The starting design is an antibody Fv that sits on a helix of a PilZ domain-containing protein from Thiotrichaceae, also reaching the loop before that helix and a nearby strand. All structures and binding effects described here are computed, not measured.

Target sequence: MDDTQQAQHKHSRGDGNPASLSMAIAEKSALHASYMPFIKDGALFVPTTERFGLHDEVVLHLRLVEDGKKLLIPGRVVWISPGIGQRGTSPGVGLQFTGEHRFRVKQFIEEMLGELLKQPTANPAY

Starting design: VH: QVQLVQSGAEVKKPGASVKVSCKASGYTFTKSEIHWVRQAPGQGLEWMGRIYPEKGDTKYAPRLQDRVTMTRDTSTSTVYMELSSLRSEDTAVYYCARHSPVKSDDYWGQGTTVTVSS VL: DVVMTQSPLSLPVTLGQPASISCKSSQSLPEFLGDIYLHWFQQRPGQSPRRLIYKISNRDSGVPDRFSGSGSGTDFTLKISRVEAEDVGVYYCMQGNQYPWTFGQGTRLEIK

Numbering runs sequentially along each chain rather than following an antibody scheme. Binder residues always carry VH or VL, and unprefixed residues belong to the target. The VH loops lie along the stretch from Glu100 to Met112, while the VL loops gather around His101, Arg104 and Phe108 and extend to Lys69.

## Design 1

Q: VH Ser32 hydrogen-bonds to Gln107, and VH Pro101 rests against Gln107, Phe108 and Glu111. What is the expected affinity change for VH Ser32→Tyr + VH Pro101→Leu?

A: A predicted increase, making this the current lead. The tyrosine lies against Gln107 and Glu111, and the leucine against Arg104, Gln107 and Phe108. Glu111 trades its bonds with VH Arg98 and VH Ser100 for backbone hydrogen bonds along CDR-H3. Fuller coverage of the helix may explain the gain, though neither change is tested alone.

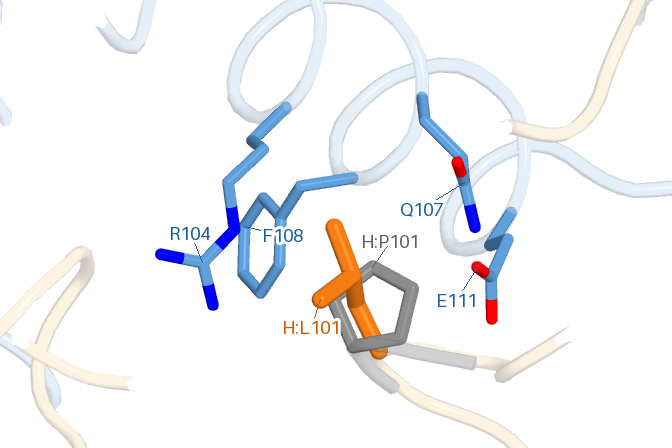
VH Pro101→Leu beside Arg104, Gln107, Phe108 and Glu111, with the old side chain gray, the new one orange and target residues blue. Dashes in these pictures mark polar contacts in a single prediction; the text counts only contacts that most of the models share.

## Design 2

Q: VH Tyr52 touches Phe103 and hydrogen-bonds to Lys106, while VL Tyr99 covers Glu100 and His101. Would VH Tyr52→Trp + VL Tyr99→Lys compromise the binder's hold?

A: Yes, the predicted hold loosens. The tryptophan keeps Phe103 but loses the Lys106 bond, and the salt bridge from VH Lys59 to Glu100 disappears. The new lysine sits near Arg104, where like charges probably repel.

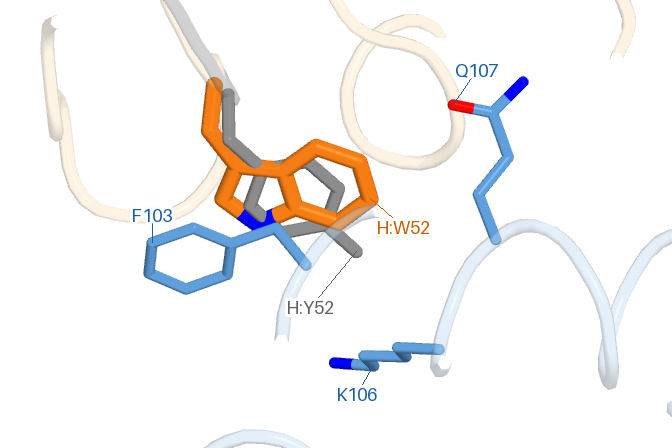
VH Tyr52→Trp beside Phe103, Lys106 and Gln107.

## Design 3

Q: VH Lys31, in CDR-H1, forms a salt bridge with Glu110 but lies near the positive Lys106. If the current lead acquires VH Lys31→Arg, which way does binding move?

A: Upward in the model, and the change is kept. Arginine retains the salt bridge, settles against Glu110 and Leu117, and no longer sits close to Lys106. Its longer reach and flat guanidinium group probably let it pair charges and cover surface at once.

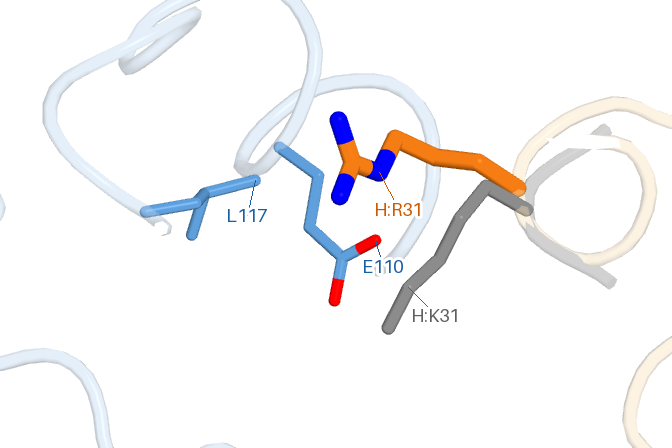
VH Lys31→Arg beside Glu110 and Leu117.

## Design 4

Q: VH Tyr52 leans on Phe103, and VL Phe32 on His101, Arg104 and Val105. Does VH Tyr52→Arg + VL Phe32→Tyr reduce affinity?

A: Yes, predicted affinity falls sharply. The arginine still meets Phe103, but VH Lys55 and VH Asp57 come away from that ring, and the new tyrosine misses Val105. Added polarity may disturb the packing at either site.

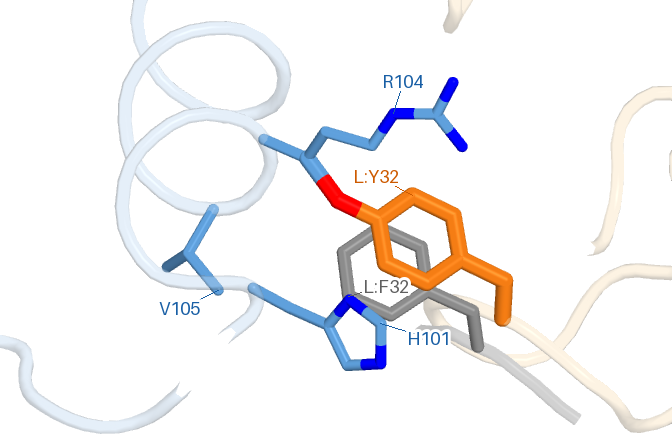
VL Phe32→Tyr beside His101, Arg104 and Val105.

## Design 5

Q: In CDR-H3, VH Ser100 grazes Gln107 and Glu111, while VH Val102 nestles against Phe108, Glu111 and Met112. What happens to binding with VH Ser100→Lys + VH Val102→Met?

A: It is expected to deteriorate. The lysine reaches Glu111, but the methionine loses Met112, and VH Lys103 gives up its backbone bond to Glu111. Long, flexible side chains may fit this loop less well than compact ones.

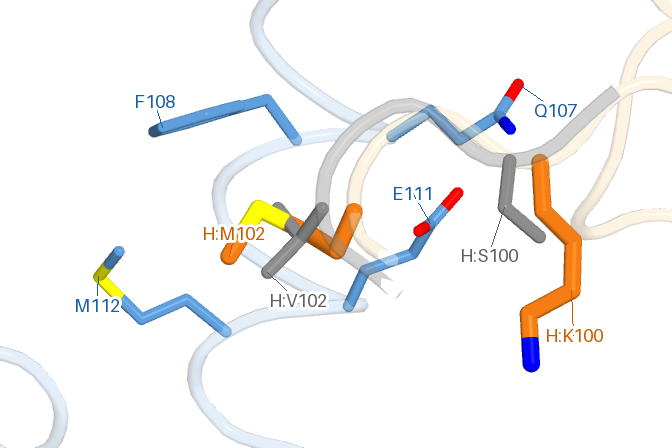
VH Ser100→Lys + VH Val102→Met beside Gln107, Phe108, Glu111 and Met112.

## Design 6

Q: VH Arg31 pairs with Glu110 and touches Leu117, and VH Lys59 pairs with Glu100. What affinity change is expected from VH Arg31→His + VH Lys59→Gln?

A: A computed decrease. Both replacements only skim the target. Shorter and largely neutral, they form no salt bridges with these glutamates, which is the likely cost.

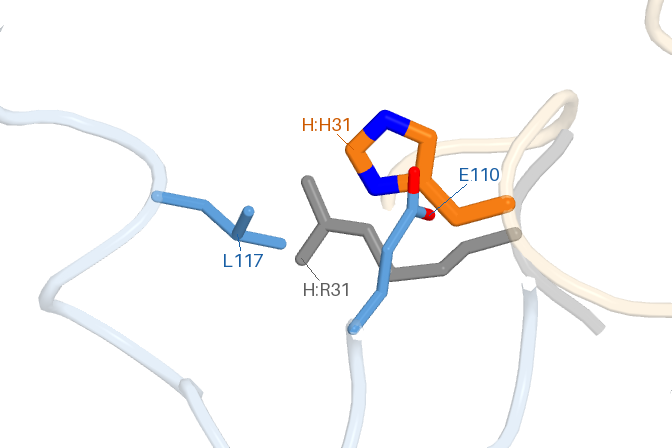
VH Arg31→His beside Glu110 and Leu117.

## Design 7

Q: VH Arg31 engages Glu110 and Leu117, while VL Phe32 meets His101, Arg104 and Val105. Would VH Arg31→Tyr + VL Phe32→Trp compromise the hold?

A: Yes, severely, according to the prediction. The tyrosine keeps Leu117 but loses Glu110, and the tryptophan touches the same residues as before. The missing salt bridge is a plausible cause, although the larger VL ring may contribute.

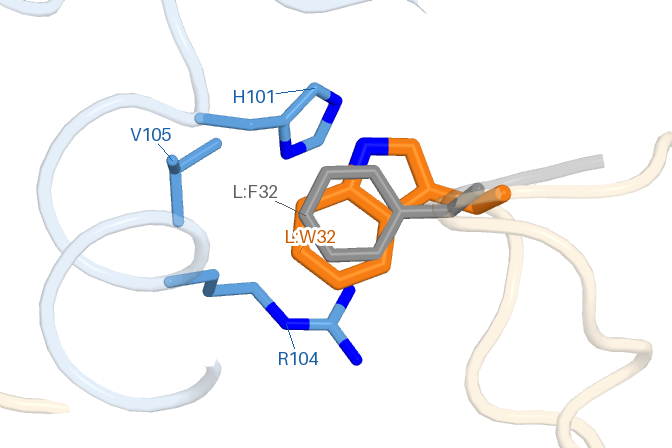
VL Phe32→Trp beside His101, Arg104 and Val105.

## Design 8

Q: VH Lys55, in CDR-H2, rests on Phe103, and VL Asn97, in CDR-L3, brushes His101 and Arg104. Which way would binding move with VH Lys55→Ser + VL Asn97→Thr?

A: Upward, by prediction, so both join the current lead. The serine still touches Phe103, the threonine stays peripheral, and VL Phe32 slips off Val105. These contacts do not explain the gain.

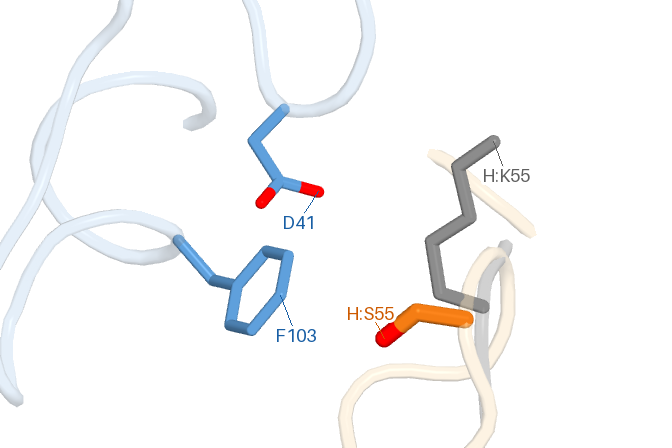
VH Lys55→Ser beside Asp41 and Phe103.

## Design 9

Q: VH Arg31 holds Glu110 and Leu117, and VH Ser100 is at the fringe of Gln107 and Glu111. Does VH Arg31→Lys + VH Ser100→Asn reduce affinity?

A: Yes, modelled affinity drops steeply. The lysine scarcely reaches Glu110, and the asparagine remains marginal. Hydrogen bonds appear elsewhere, but VH Glu33 and VH His99 lose their backbone bonds to Gln107. Reversing the change from Design 3 probably accounts for part of the drop.

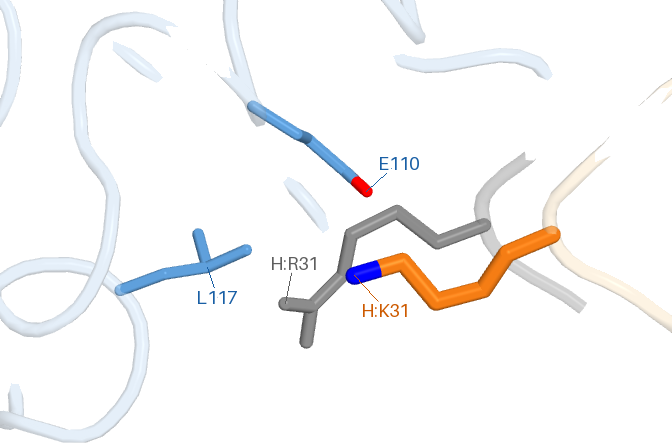
VH Arg31→Lys beside Glu110 and Leu117.

## Design 10

Q: VH Lys103 makes a backbone hydrogen bond to Glu111, and VL Trp101 lies against Arg104. What happens to binding with VH Lys103→His + VL Trp101→Leu?

A: It is predicted to improve, and both changes carry forward. The histidine bonds to the backbone of Glu111, while the leucine hardly meets Arg104. VH Glu33 now rests against Arg104, and VH Ser100 regains its bond to Glu111. This resettling may outweigh the approach of VL Lys55 to the like-charged Lys69.

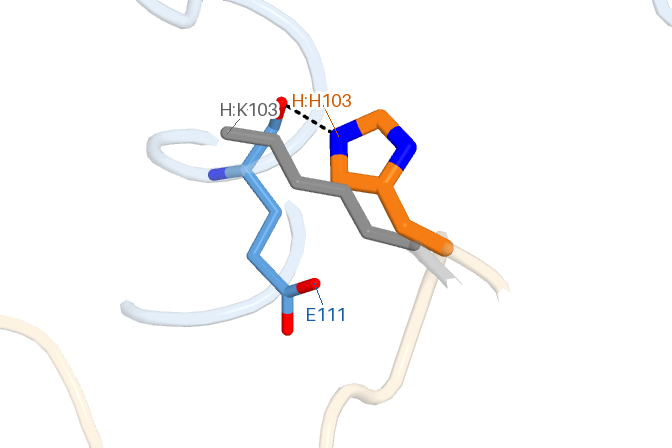
VH Lys103→His beside Glu111.

## Design 11

Q: VL Tyr37 only grazes Phe108, as VL Leu101 does Arg104. What is the expected affinity change for VL Tyr37→Phe + VL Leu101→Phe?

A: None to speak of in the model, so the current lead stays. VL Phe101 presses against Arg104, but VH Glu33 loses its contact there, as does VL Thr97, which has a backbone bond to Arg104 in the current lead. Gains and losses may cancel.

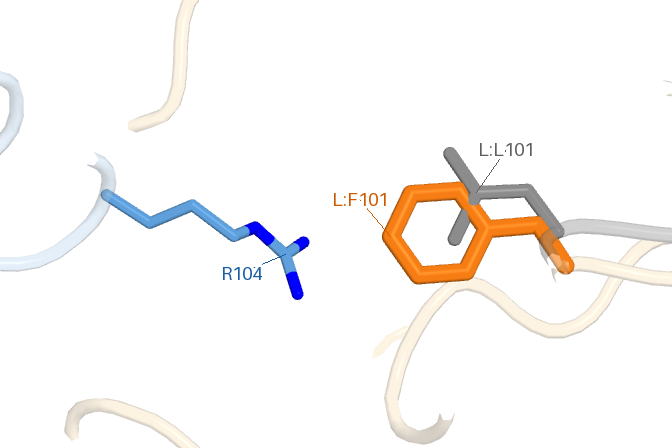
VL Leu101→Phe beside Arg104.

## Design 12

Q: VH Arg31 meets Glu110 and Leu117, and VH Leu101 sits among Arg104, Gln107 and Phe108. Would VH Arg31→Phe + VH Leu101→Ile compromise the hold?

A: Yes, a weaker hold is predicted. Isoleucine reproduces the leucine's contacts, while phenylalanine retains only Leu117. As in Design 7, a ring seems a poor substitute for a charge facing Glu110.

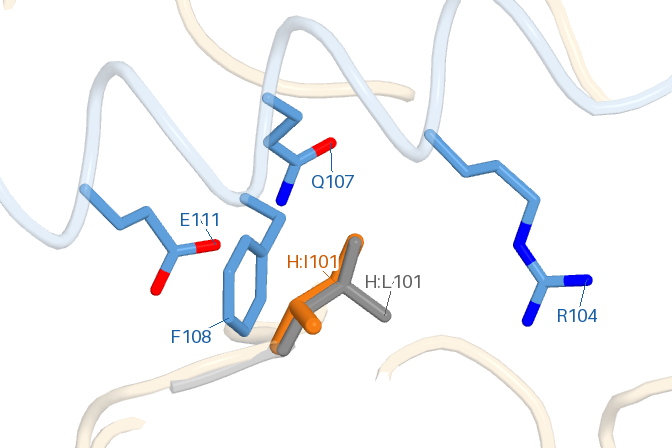
VH Leu101→Ile beside Arg104, Gln107, Phe108 and Glu111.

## Design 13

Q: VL Gly34 skims the strand at Lys69, Lys70 and Leu71, and VL Tyr99 covers Glu100 and His101. If the current lead acquires VL Gly34→Val + VL Tyr99→His, where does binding go?

A: Far downward, by prediction. The valine meets Lys70 and Leu71, and the histidine hydrogen-bonds to Glu100, but the tyrosine's packing and the bond from VL Thr97 to Arg104 are gone. Those losses may be responsible, or valine may strain a loop shape that glycine allows.

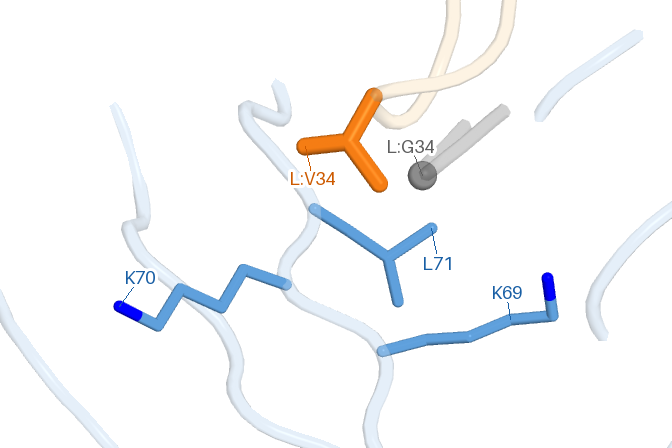
VL Gly34→Val beside Lys69, Lys70 and Leu71.

## Design 14

Q: In CDR-L1, VL Leu33 rests on Phe108, which VL Tyr37 just brushes. Does VL Leu33→Trp + VL Tyr37→Met reduce affinity?

A: Yes, computed affinity decreases greatly. The tryptophan reaches a hydrophobic patch of Leu62, Leu71, Ile73, Val105 and Phe108, while the methionine finds no lasting partner. VH Arg31 loses Leu117, and VL Thr97 its bond to Arg104. The bulky ring may win its contacts by shifting the rest of the interface.

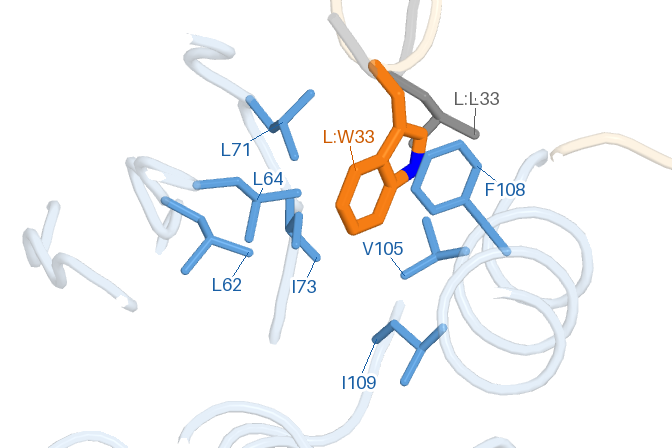
VL Leu33→Trp beside Leu62, Leu71, Ile73, Val105 and Phe108.

## Design 15

Q: VH Arg31 engages Glu110 and Leu117, and VL Gly96 makes a backbone hydrogen bond to Arg104. What happens to binding with VH Arg31→Pro + VL Gly96→Ala?

A: It is expected to weaken. The alanine keeps its backbone bond, though neighbouring VL Thr97 does not. Proline gives up both the Glu110 salt bridge and the Leu117 contact, a likely source of the decline.

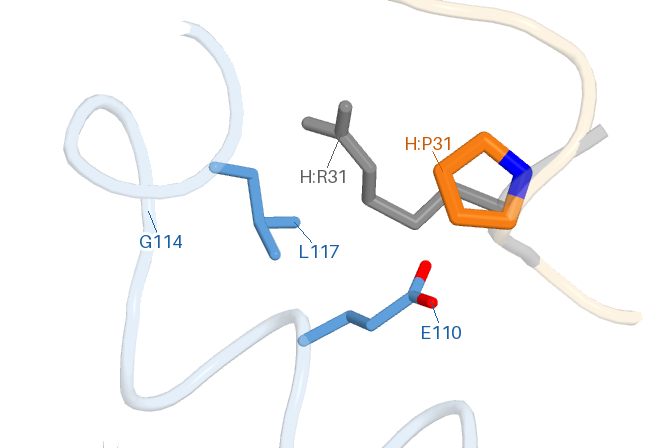
VH Arg31→Pro beside Glu110, Gly114 and Leu117.

## Design 16

Q: VL Phe32 lies against His101 and Arg104, and VL Tyr99 against Glu100 and His101. What affinity change is expected from VL Phe32→His + VL Tyr99→Trp?

A: A modelled decrease. The histidine keeps only His101, and the tryptophan exchanges Glu100 for Arg104. The salt bridges from VH Asp57 to Arg102 and VH Lys59 to Glu100 also vanish, suggesting that the original rings help seat both chains.

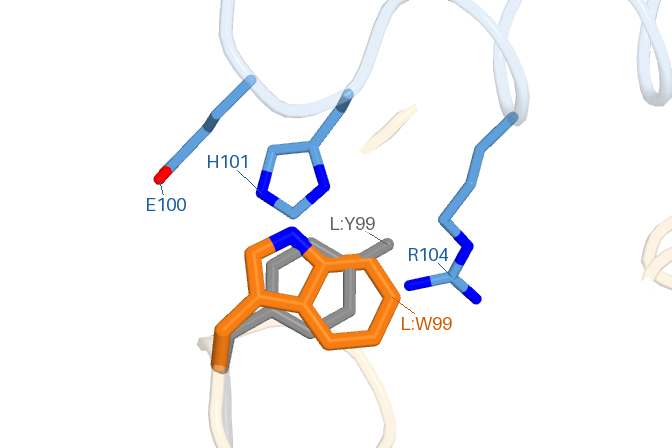
VL Tyr99→Trp beside Glu100, His101 and Arg104.

## Design 17

Q: VL Tyr99 covers the target loop at Glu100 and His101. Would VL Tyr99→Lys alone compromise the hold?

A: Yes, the predicted hold weakens. The ring's contacts disappear and, as in Design 2, the lysine lands near Arg104 while VH Lys59 loses Glu100. This change is therefore unfavorable by itself, probably through lost packing and charge repulsion.

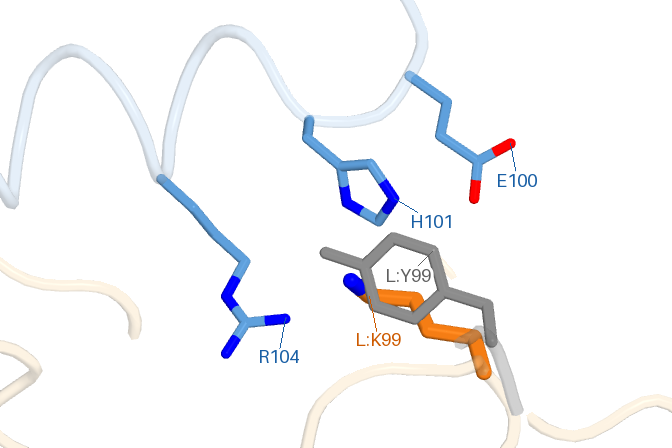
VL Tyr99→Lys beside Glu100, His101 and Arg104.

## What the target wants

Design 10 is the best overall, with predicted binding far better than at the start. It carries VH Lys31→Arg + VH Ser32→Tyr + VH Lys55→Ser + VH Pro101→Leu + VH Lys103→His + VL Asn97→Thr + VL Trp101→Leu, and its interface is modelled with confidence.

Final design: VH: QVQLVQSGAEVKKPGASVKVSCKASGYTFTRYEIHWVRQAPGQGLEWMGRIYPESGDTKYAPRLQDRVTMTRDTSTSTVYMELSSLRSEDTAVYYCARHSLVHSDDYWGQGTTVTVSS VL: DVVMTQSPLSLPVTLGQPASISCKSSQSLPEFLGDIYLHWFQQRPGQSPRRLIYKISNRDSGVPDRFSGSGSGTDFTLKISRVEAEDVGVYYCMQGTQYPLTFGQGTRLEIK

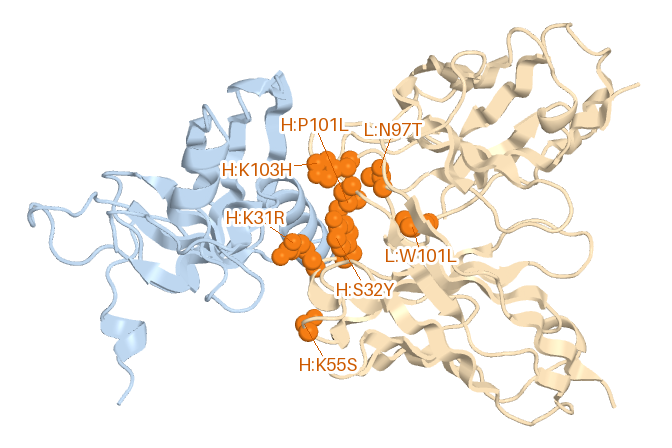
The whole final complex, with the target pale blue, the binder pale orange and side chains that differ from the start as orange spheres.

The predictions favor close packing along the target helix, bordered by matched charges. The clearest preference is for arginine at VH 31, serving both Glu110 and Leu117. VH Glu54, VH Asp57, VH Lys59 and VL Asp35 complement Lys106, Arg102, Glu100 and Lys69 respectively, though none is tested alone.

In the middle, the favored design covers Gln107, Phe108 and Glu111 with aromatic VH Tyr32 and aliphatic VH Leu101, VH Val102 and VL Leu33, while CDR-H3 hydrogen-bonds to Glu111. Near the start of the helix, it keeps the rings of VH Tyr52 on Phe103 and of VL Phe32 and VL Tyr99 around His101. A large ring seems unnecessary at VL 101.

The predictions disfavor lysine at VL 99, close to Arg104. On the less certain evidence of paired changes, they also disfavor replacing VH Arg31, swapping the rings at VH 52, VL 32 or VL 99, and adding bulk at VH 100, VH 102, VL 33 or VL 34, even where the larger side chain touches more of the target.